# Minibinder mutations at a phosphoglycerate kinase interface

The target is phosphoglycerate kinase from Bacteroidota.

Target sequence (possibly a single domain): MKTLQDFNLAGQAVLIRVDFNVPLNDQKQVTDPNRIIAAKPTIDAVIAAKGKVILMSHLGRPDGAIDPDFSLGHIKDAVADVLGVPVAFASDCVGPLAQAAVEALPEGGVLLLENLRFHAG

Starting binder: MSPEEKALLEFIKLLLRRGIRVIIIFPGPWNLGGYKIEDPSEPLIFEMTKEEFVKEFPDFVSSLEDLVER

The two are predicted to dock like this:
Amino acid sequence: MKTLQDFNLAGQAVLIRVDFNVPLNDQKQVTDPNRIIAAKPTIDAVIAAKGKVILMSHLGRPDGAIDPDFSLGHIKDAVADVLGVPVAFASDCVGPLAQAAVEALPEGGVLLLENLRFHAG
Amino acid sequence: MSPEEKALLEFIKLLLRRGIRVIIIFPGPWNLGGYKIEDPSEPLIFEMTKEEFVKEFPDFVSSLEDLVER
């Protein structure tokens, strides 16, 4: 079984498929950060290894269409609060904005991509 | 294949076309093509190379030439 210690992550794009499908109130604030907290040990390990952390998740059930109510942009600050580091956000998940954000991301930086379910397929 | 898996593969393809090495972590019960977690309590970590992408996901790319930036 391979572990994080078996890879040289420094400077590498490390895509982490997280479960950030968290509950939001009417003001689009995270009301229960437990799923974000659960991902912190893995994210911390990649940061410590100087990897570029790229977080990929769904939120709600938009079916291949953009729905502003389910943008992961709503949770970016909650993710940063839990991780204790700045979190960049790309407003697409399969496109030039996400690509540019990965290329601009410093070692140990954290990037959250837009909701995977916005992608039409 | 789920919409999330399709989006993930399309993004991996985009990064590979730019010559970016891609390491993938599934810390939970997620799956991606032939990369399966048999024990959902154990995270899966692997590098996705251009060669592995063509081999495992022929519906997304037919050859190594499709992964070269023009």
């Amino acid at each position: 079984m391979k572990t994080l210690q078996d890879f040289n992550l420094a400077g590498q794009a490390v895509l982490i498929r997280v479960d950030f499908n968290v509950p939001l109130n009417d003001q689009k604030q995270v009301t229960d950060p437990n799923r974000i907290i659960a991902a912190k040990p893995t994210i911390d390990a990649v940061i410590a290894a100087k990897g570029k952390v790229i977080l990929m998740s769904h939120l709600g059930r938009p079916d291949g269409a953009i729905d502003p109510d389910f943008s992961l942009g709503h949770i970016k600050d909650a993710v940063a609060d839990v991780l204790g580091v700045p979190v960049a956000f790309a407003s697409d998940c399969v496109g030039p904005l996400a690509q540019a954000a990965v290329e601009a991301l410093p070692e140990g930086g954290v990037l959250l991509l837009e909701n995977l379910r916005f992608h039409a397929g | 294949m789920s919409p999330e898996e399709k989006a993930l593969l399309e993004f991996i393809k985009l990064l590979l076309r730019r010559g970016i090495r891609v390491i993938i972590i599934f810390p939970g019960p997620w799956n991606l093509g032939g990369y399966k977690i048999e024990d959902p309590s154990e995270p899966l970590i692997f590098e996705m190379t251009k060669e592995e992408f063509v081999k495992e996901f022929p519906d997304f790319v037919s050859s190594l030439e499709d992964l070269v930036e023009r």

All structures and binding changes reported here are computer predictions, not laboratory measurements.

## The second strand and the helix

Trial 1 makes F46->Y and E47->W in the binder's second strand, and is expected to reduce affinity. Both original residues only graze target F7. W47 now rests against target F7 and Q12, while Y46 makes no stable contact and binder R21 loses target Q12. These small shifts do not explain the decline.

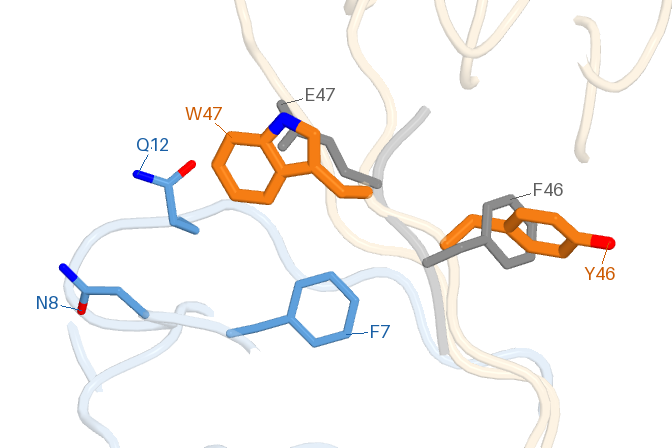
E47->W and F46->Y near target F7, N8 and Q12, with old side chains in gray, new ones in orange and target residues in blue. Here and below, any dashes link polar atoms that lie close in one sampled model; the text goes by what most predictions agree on, which may be fewer bonds.

In trial 2, F11->Y in the helix and R21->E in a loop are also expected to reduce affinity. Binder F11 sits in a hydrophobic patch formed by target M56, V94, A98, V102 and L113. Y11 hydrogen-bonds to the A98 backbone but loses V102, so a hydroxyl may suit this patch poorly. E21, which loosens its contact with target Q12, could also contribute.

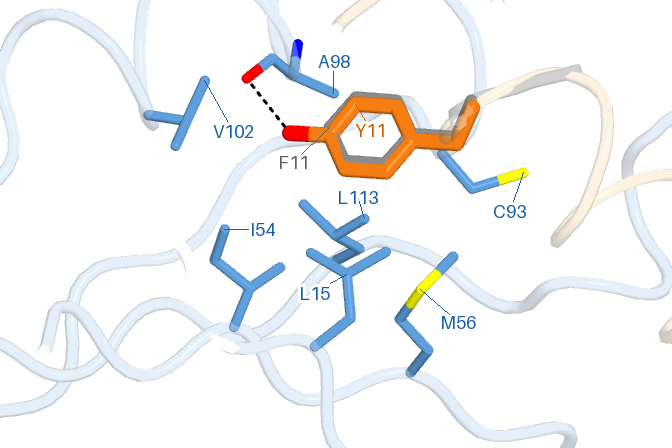
F11->Y among target L15, M56, A98, V102 and L113.

A large loss of affinity is expected in trial 3, which pairs E4->R with E47->D. Binder E4, early in the helix, forms a salt bridge with target R117 and lies against R17. The variant has no reliable binding pose, plausibly because a positive charge now faces these arginines.

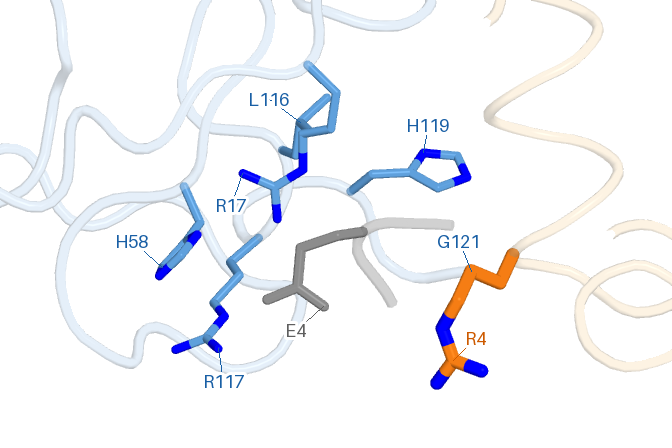
E4->R, laid onto the baseline's pose, near target R17, L116 and R117.

## The helix and the loops

Trial 4, with L14->R in the helix and E42->Y in a loop, is expected to weaken affinity. Binder L14 lies against target G95 and Q99. R14 keeps both and adds hydrogen bonds to Q99 and the V94 backbone. However, Y42 has a looser hold on target M1, and binder W30 loses its packing against target R17 and D19, which may outweigh the new bonds.

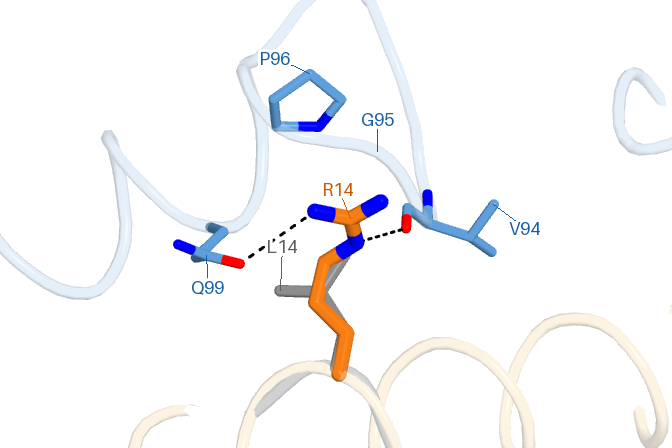
L14->R beside target V94, G95, P96 and Q99.

Trial 5 combines E4->R with A7->Y, and expected affinity falls sharply. Again no reliable pose emerges. Binder A7 fits against target L116 and H119, where tyrosine may be too bulky, but the charge reversal shared with trial 3 is the likelier cause.

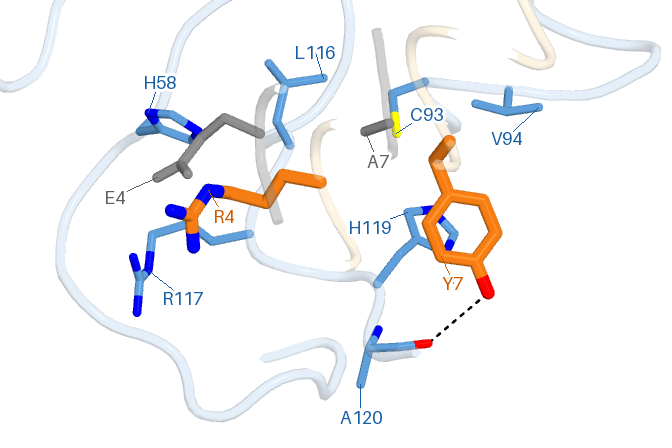
E4->R and A7->Y near target V94, L116, R117 and H119.

For trial 6, E4->Q and F26->E are expected to reduce affinity. Q4 still touches target L116 and R117 but cannot form the salt bridge. E26, in the first strand, gains one with target R17, which the phenylalanine only leaned on. A charge there apparently does not replace the one at position 4.

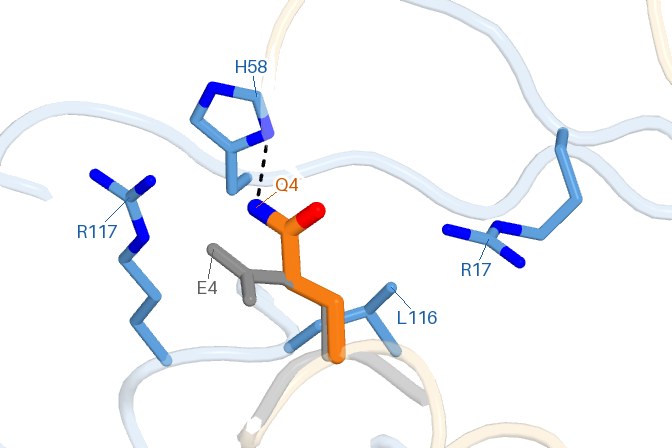
E4->Q beside target R17, H58, L116 and R117.

Trial 7 introduces P27->A and W30->F in the loop after the first strand, and is expected to enhance affinity. Binder P27 rests on target I16, whereas A27 forms a backbone hydrogen bond with target R17. Unlike proline, alanine has an amide hydrogen to donate, so it may extend the pairing of binder and target strands. F30 gives up the tryptophan's hydrogen bond to the R17 backbone but lies across target R17, V18 and D19. Either mutation could be responsible, and both enter the baseline.

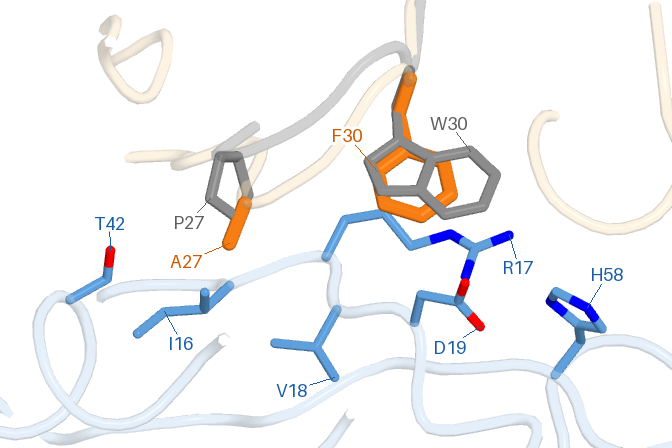
W30->F and P27->A along target I16, R17, V18 and D19.

In trial 8, P3->N and R18->K at opposite ends of the helix leave expected affinity essentially unchanged. Binder P3 only brushes target L116, while N3 hydrogen-bonds to target D63. K18 preserves the salt bridge with target E103 but loses Q99. Gains and losses may cancel, and the baseline stays.

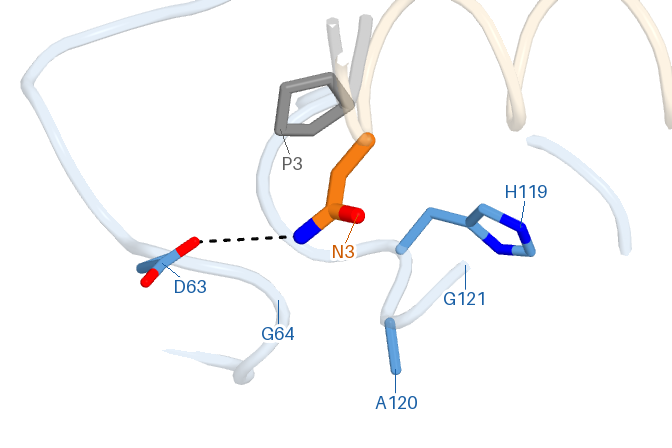
P3->N near target D63, G64 and H119.

## The paired strands and the helix face

Trial 9 places I23->P and I45->V in the two strands and is expected to reduce affinity greatly. The backbone of binder I23 hydrogen-bonds to target A13 and L15. Proline loses the A13 bond, probably fraying the shared sheet, and no longer reaches target F7. The shorter V45 keeps target L4 and F7 but loses T3.

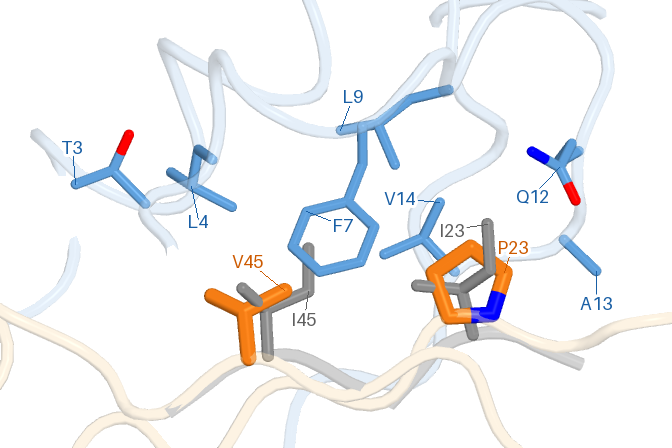
I23->P and I45->V against target L4, F7, L9, Q12 and A13.

Little change in affinity is expected from K6->S and E10->D in trial 10. Binder position 6 stays marginal to target H119 and G121. D10 retains the contact with target V94 and adds a hydrogen bond to H119, with no evident benefit. Neither helix mutation is kept.

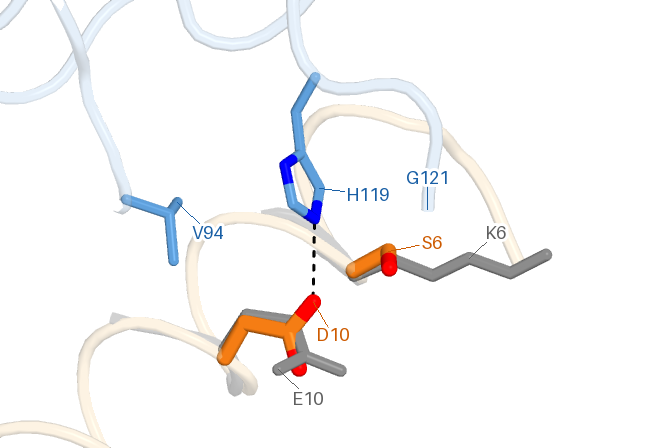
E10->D and K6->S near target V94, H119 and G121.

Trial 11 makes I12->Q and E47->I, lowering expected affinity. Binder position 12 only skims target L15 either way. I47 gains hydrophobic contact with target L4, F7 and L9, but binder I23 loses F7 and binder L15 loses target L15. The new contacts may simply displace existing ones.

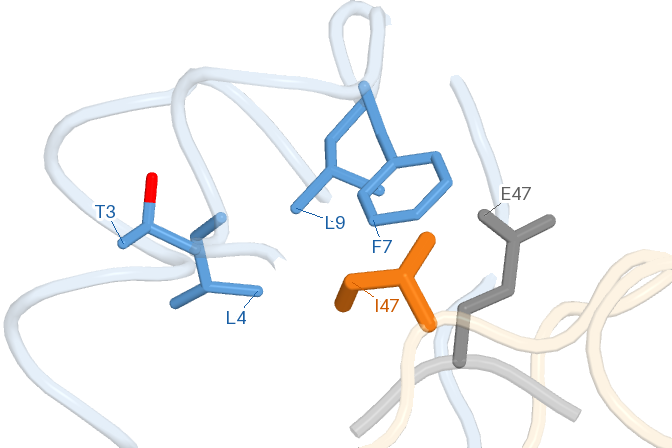
E47->I near target L4, F7 and L9, with the old binder laid onto the new pose.

With E4->D and F46->L, trial 12 is expected to reduce affinity substantially. D4 forms salt bridges with target R17 and R117, but trades contact with L116 for H58. L46 loses the faint contact with target F7. The contacts do not account for so large a drop, although glutamate's length may matter alongside its charge.

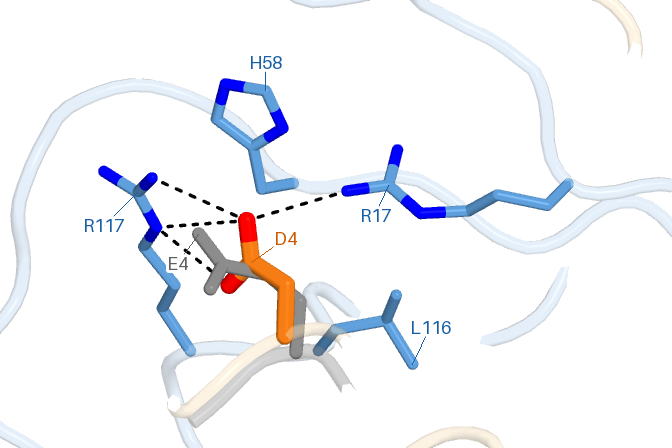
E4->D among target R17, H58, L116 and R117.

Trial 13 pairs L14->V with I23->R, and a steep decline in affinity is expected. V14 keeps target Q99 but loses G95. R23 retains the backbone bonds, yet brings a charge beside hydrophobic target F7, L9 and V14, while binder I25 loses target T42. That mismatch, or valine's weaker preference for helices, may be responsible.

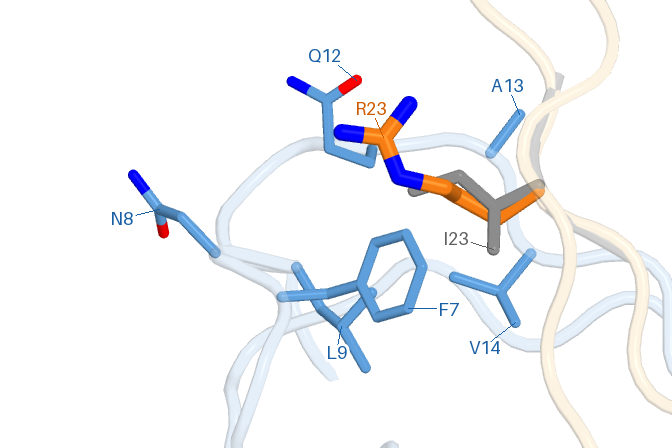
I23->R beside target F7, L9, Q12 and V14.

In trial 14, P3->D and F11->E are expected to cut affinity severely. D3 makes no lasting contact. E11 leaves the hydrophobic patch for a salt bridge with target R17, and binder L14 and R18 lose target Q99. Losing the aromatic ring probably unseats this part of the helix.

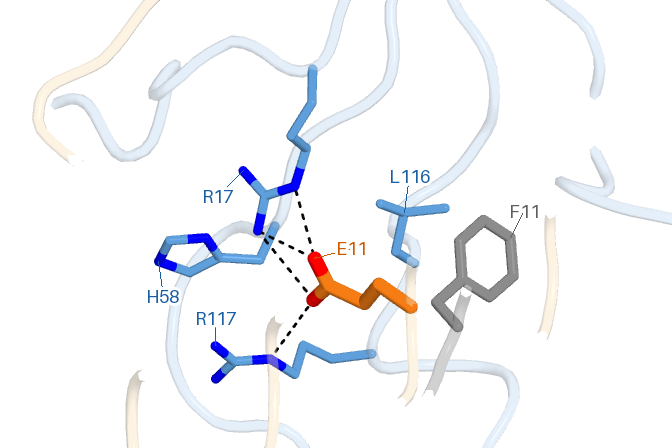
F11->E near target R17, L116 and R117, with the old binder laid onto the new pose.

Trial 15, E10->I with F11->A, is likewise expected to reduce affinity greatly. I10 spreads over target C93, V94, L116 and H119, but A11 keeps only target L15, and the pose shifts. Extra hydrophobic contact nearby seems unable to replace the phenylalanine.

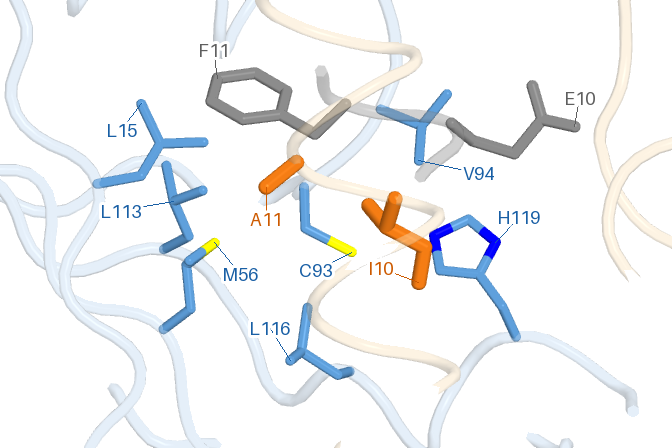
F11->A and E10->I near target L15, M56, V94 and L113.

## The first strand and its surroundings

Trial 16 makes the conservative mutations I23->V and I25->L, and expected affinity declines. Both keep their backbone bonds. V23 loses target F7 and Q12, while L25 still meets target L4, V14, I16 and T42. Reduced reach at 23, or leucine's lower strand propensity at 25, may explain the result.

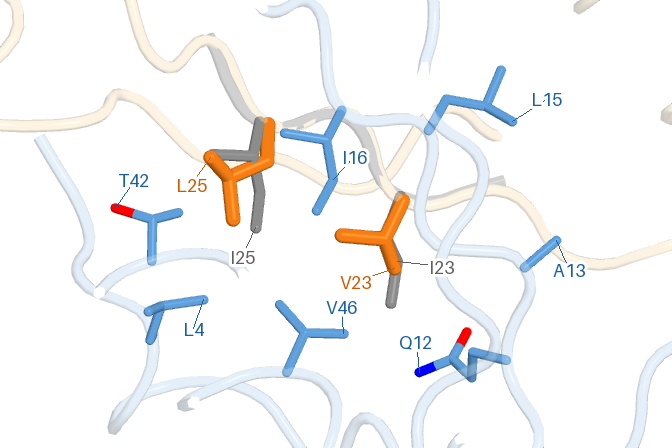
I25->L and I23->V along target L4, Q12, L15, I16 and T42.

P3->I and F26->L, in trial 17, are expected to enhance affinity. I3 reaches target D63 and R117, giving the start of the helix a contact surface that proline lacks. L26 stays against target R17, and binder I24 gains target L15. The two effects cannot be separated, and both mutations join the baseline.

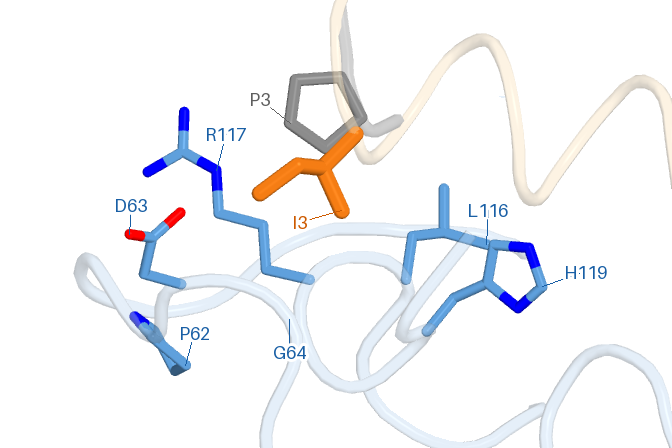
P3->I near target P62, D63, L116 and R117.

Trial 18 combines F30->L with L44->I and is expected to reduce affinity. Binder F30 covers target R17, V18, D19 and H58, whereas L30 touches only R17. Position 44 has no stable target contact in either form, so losing the flat ring is the likelier cause, despite new backbone bonds from binder G28 and P29 to target R17.

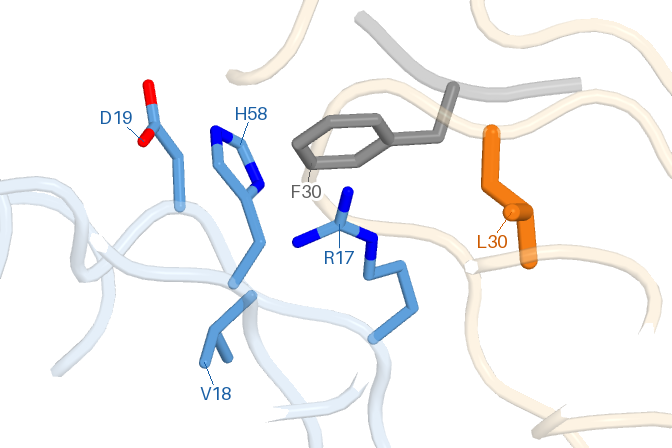
F30->L beside target R17, V18, D19 and H58.

## The resulting complex

The best design is that of trial 17, carrying P3->I, F26->L, P27->A and W30->F. It has a confidently modelled interface and is expected to enhance affinity greatly over the starting binder.

Final binder: MSIEEKALLEFIKLLLRRGIRVIIILAGPFNLGGYKIEDPSEPLIFEMTKEEFVKEFPDFVSSLEDLVER

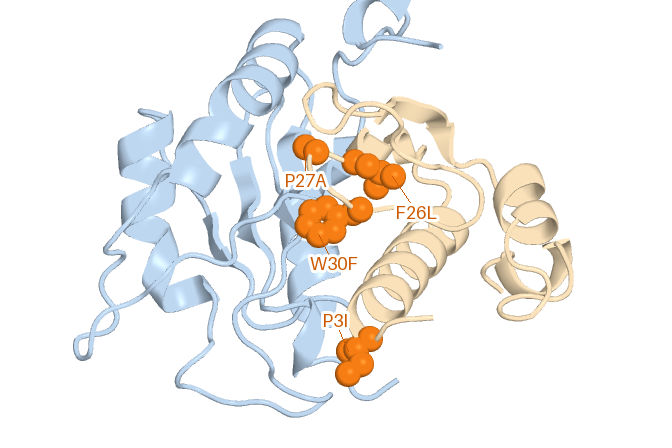
The final complex, with the target in pale blue, the binder in pale orange and the side chains that differ from the start as orange spheres.

## What the target wants from a binder

The predictions favor a helix and a paired strand working together, although mutations come in pairs and individual roles are inferred.

On the binder helix, the preferred residues are glutamate at 4, facing target R17 and R117, and phenylalanine at 11, filling the patch around target M56, V94 and V102. Isoleucine at 3 and leucine at 14 support them, and a positive residue at 18 meets target E103.

In the binder's first strand, isoleucines at 23 and 25 combine hydrophobic contact with backbone bonds to target A13, L15 and R17. Leucine at 26, alanine at 27 and phenylalanine at 30 suit the region around target R17, while I45 covers target L4 and F7.

The predictions argue against replacing binder E4, even with aspartate, against small or polar residues at 11, and against proline, charge or a shorter side chain at 23. Added hydrogen bonds, or hydrophobic bulk at 47, do not by themselves signal better predicted affinity.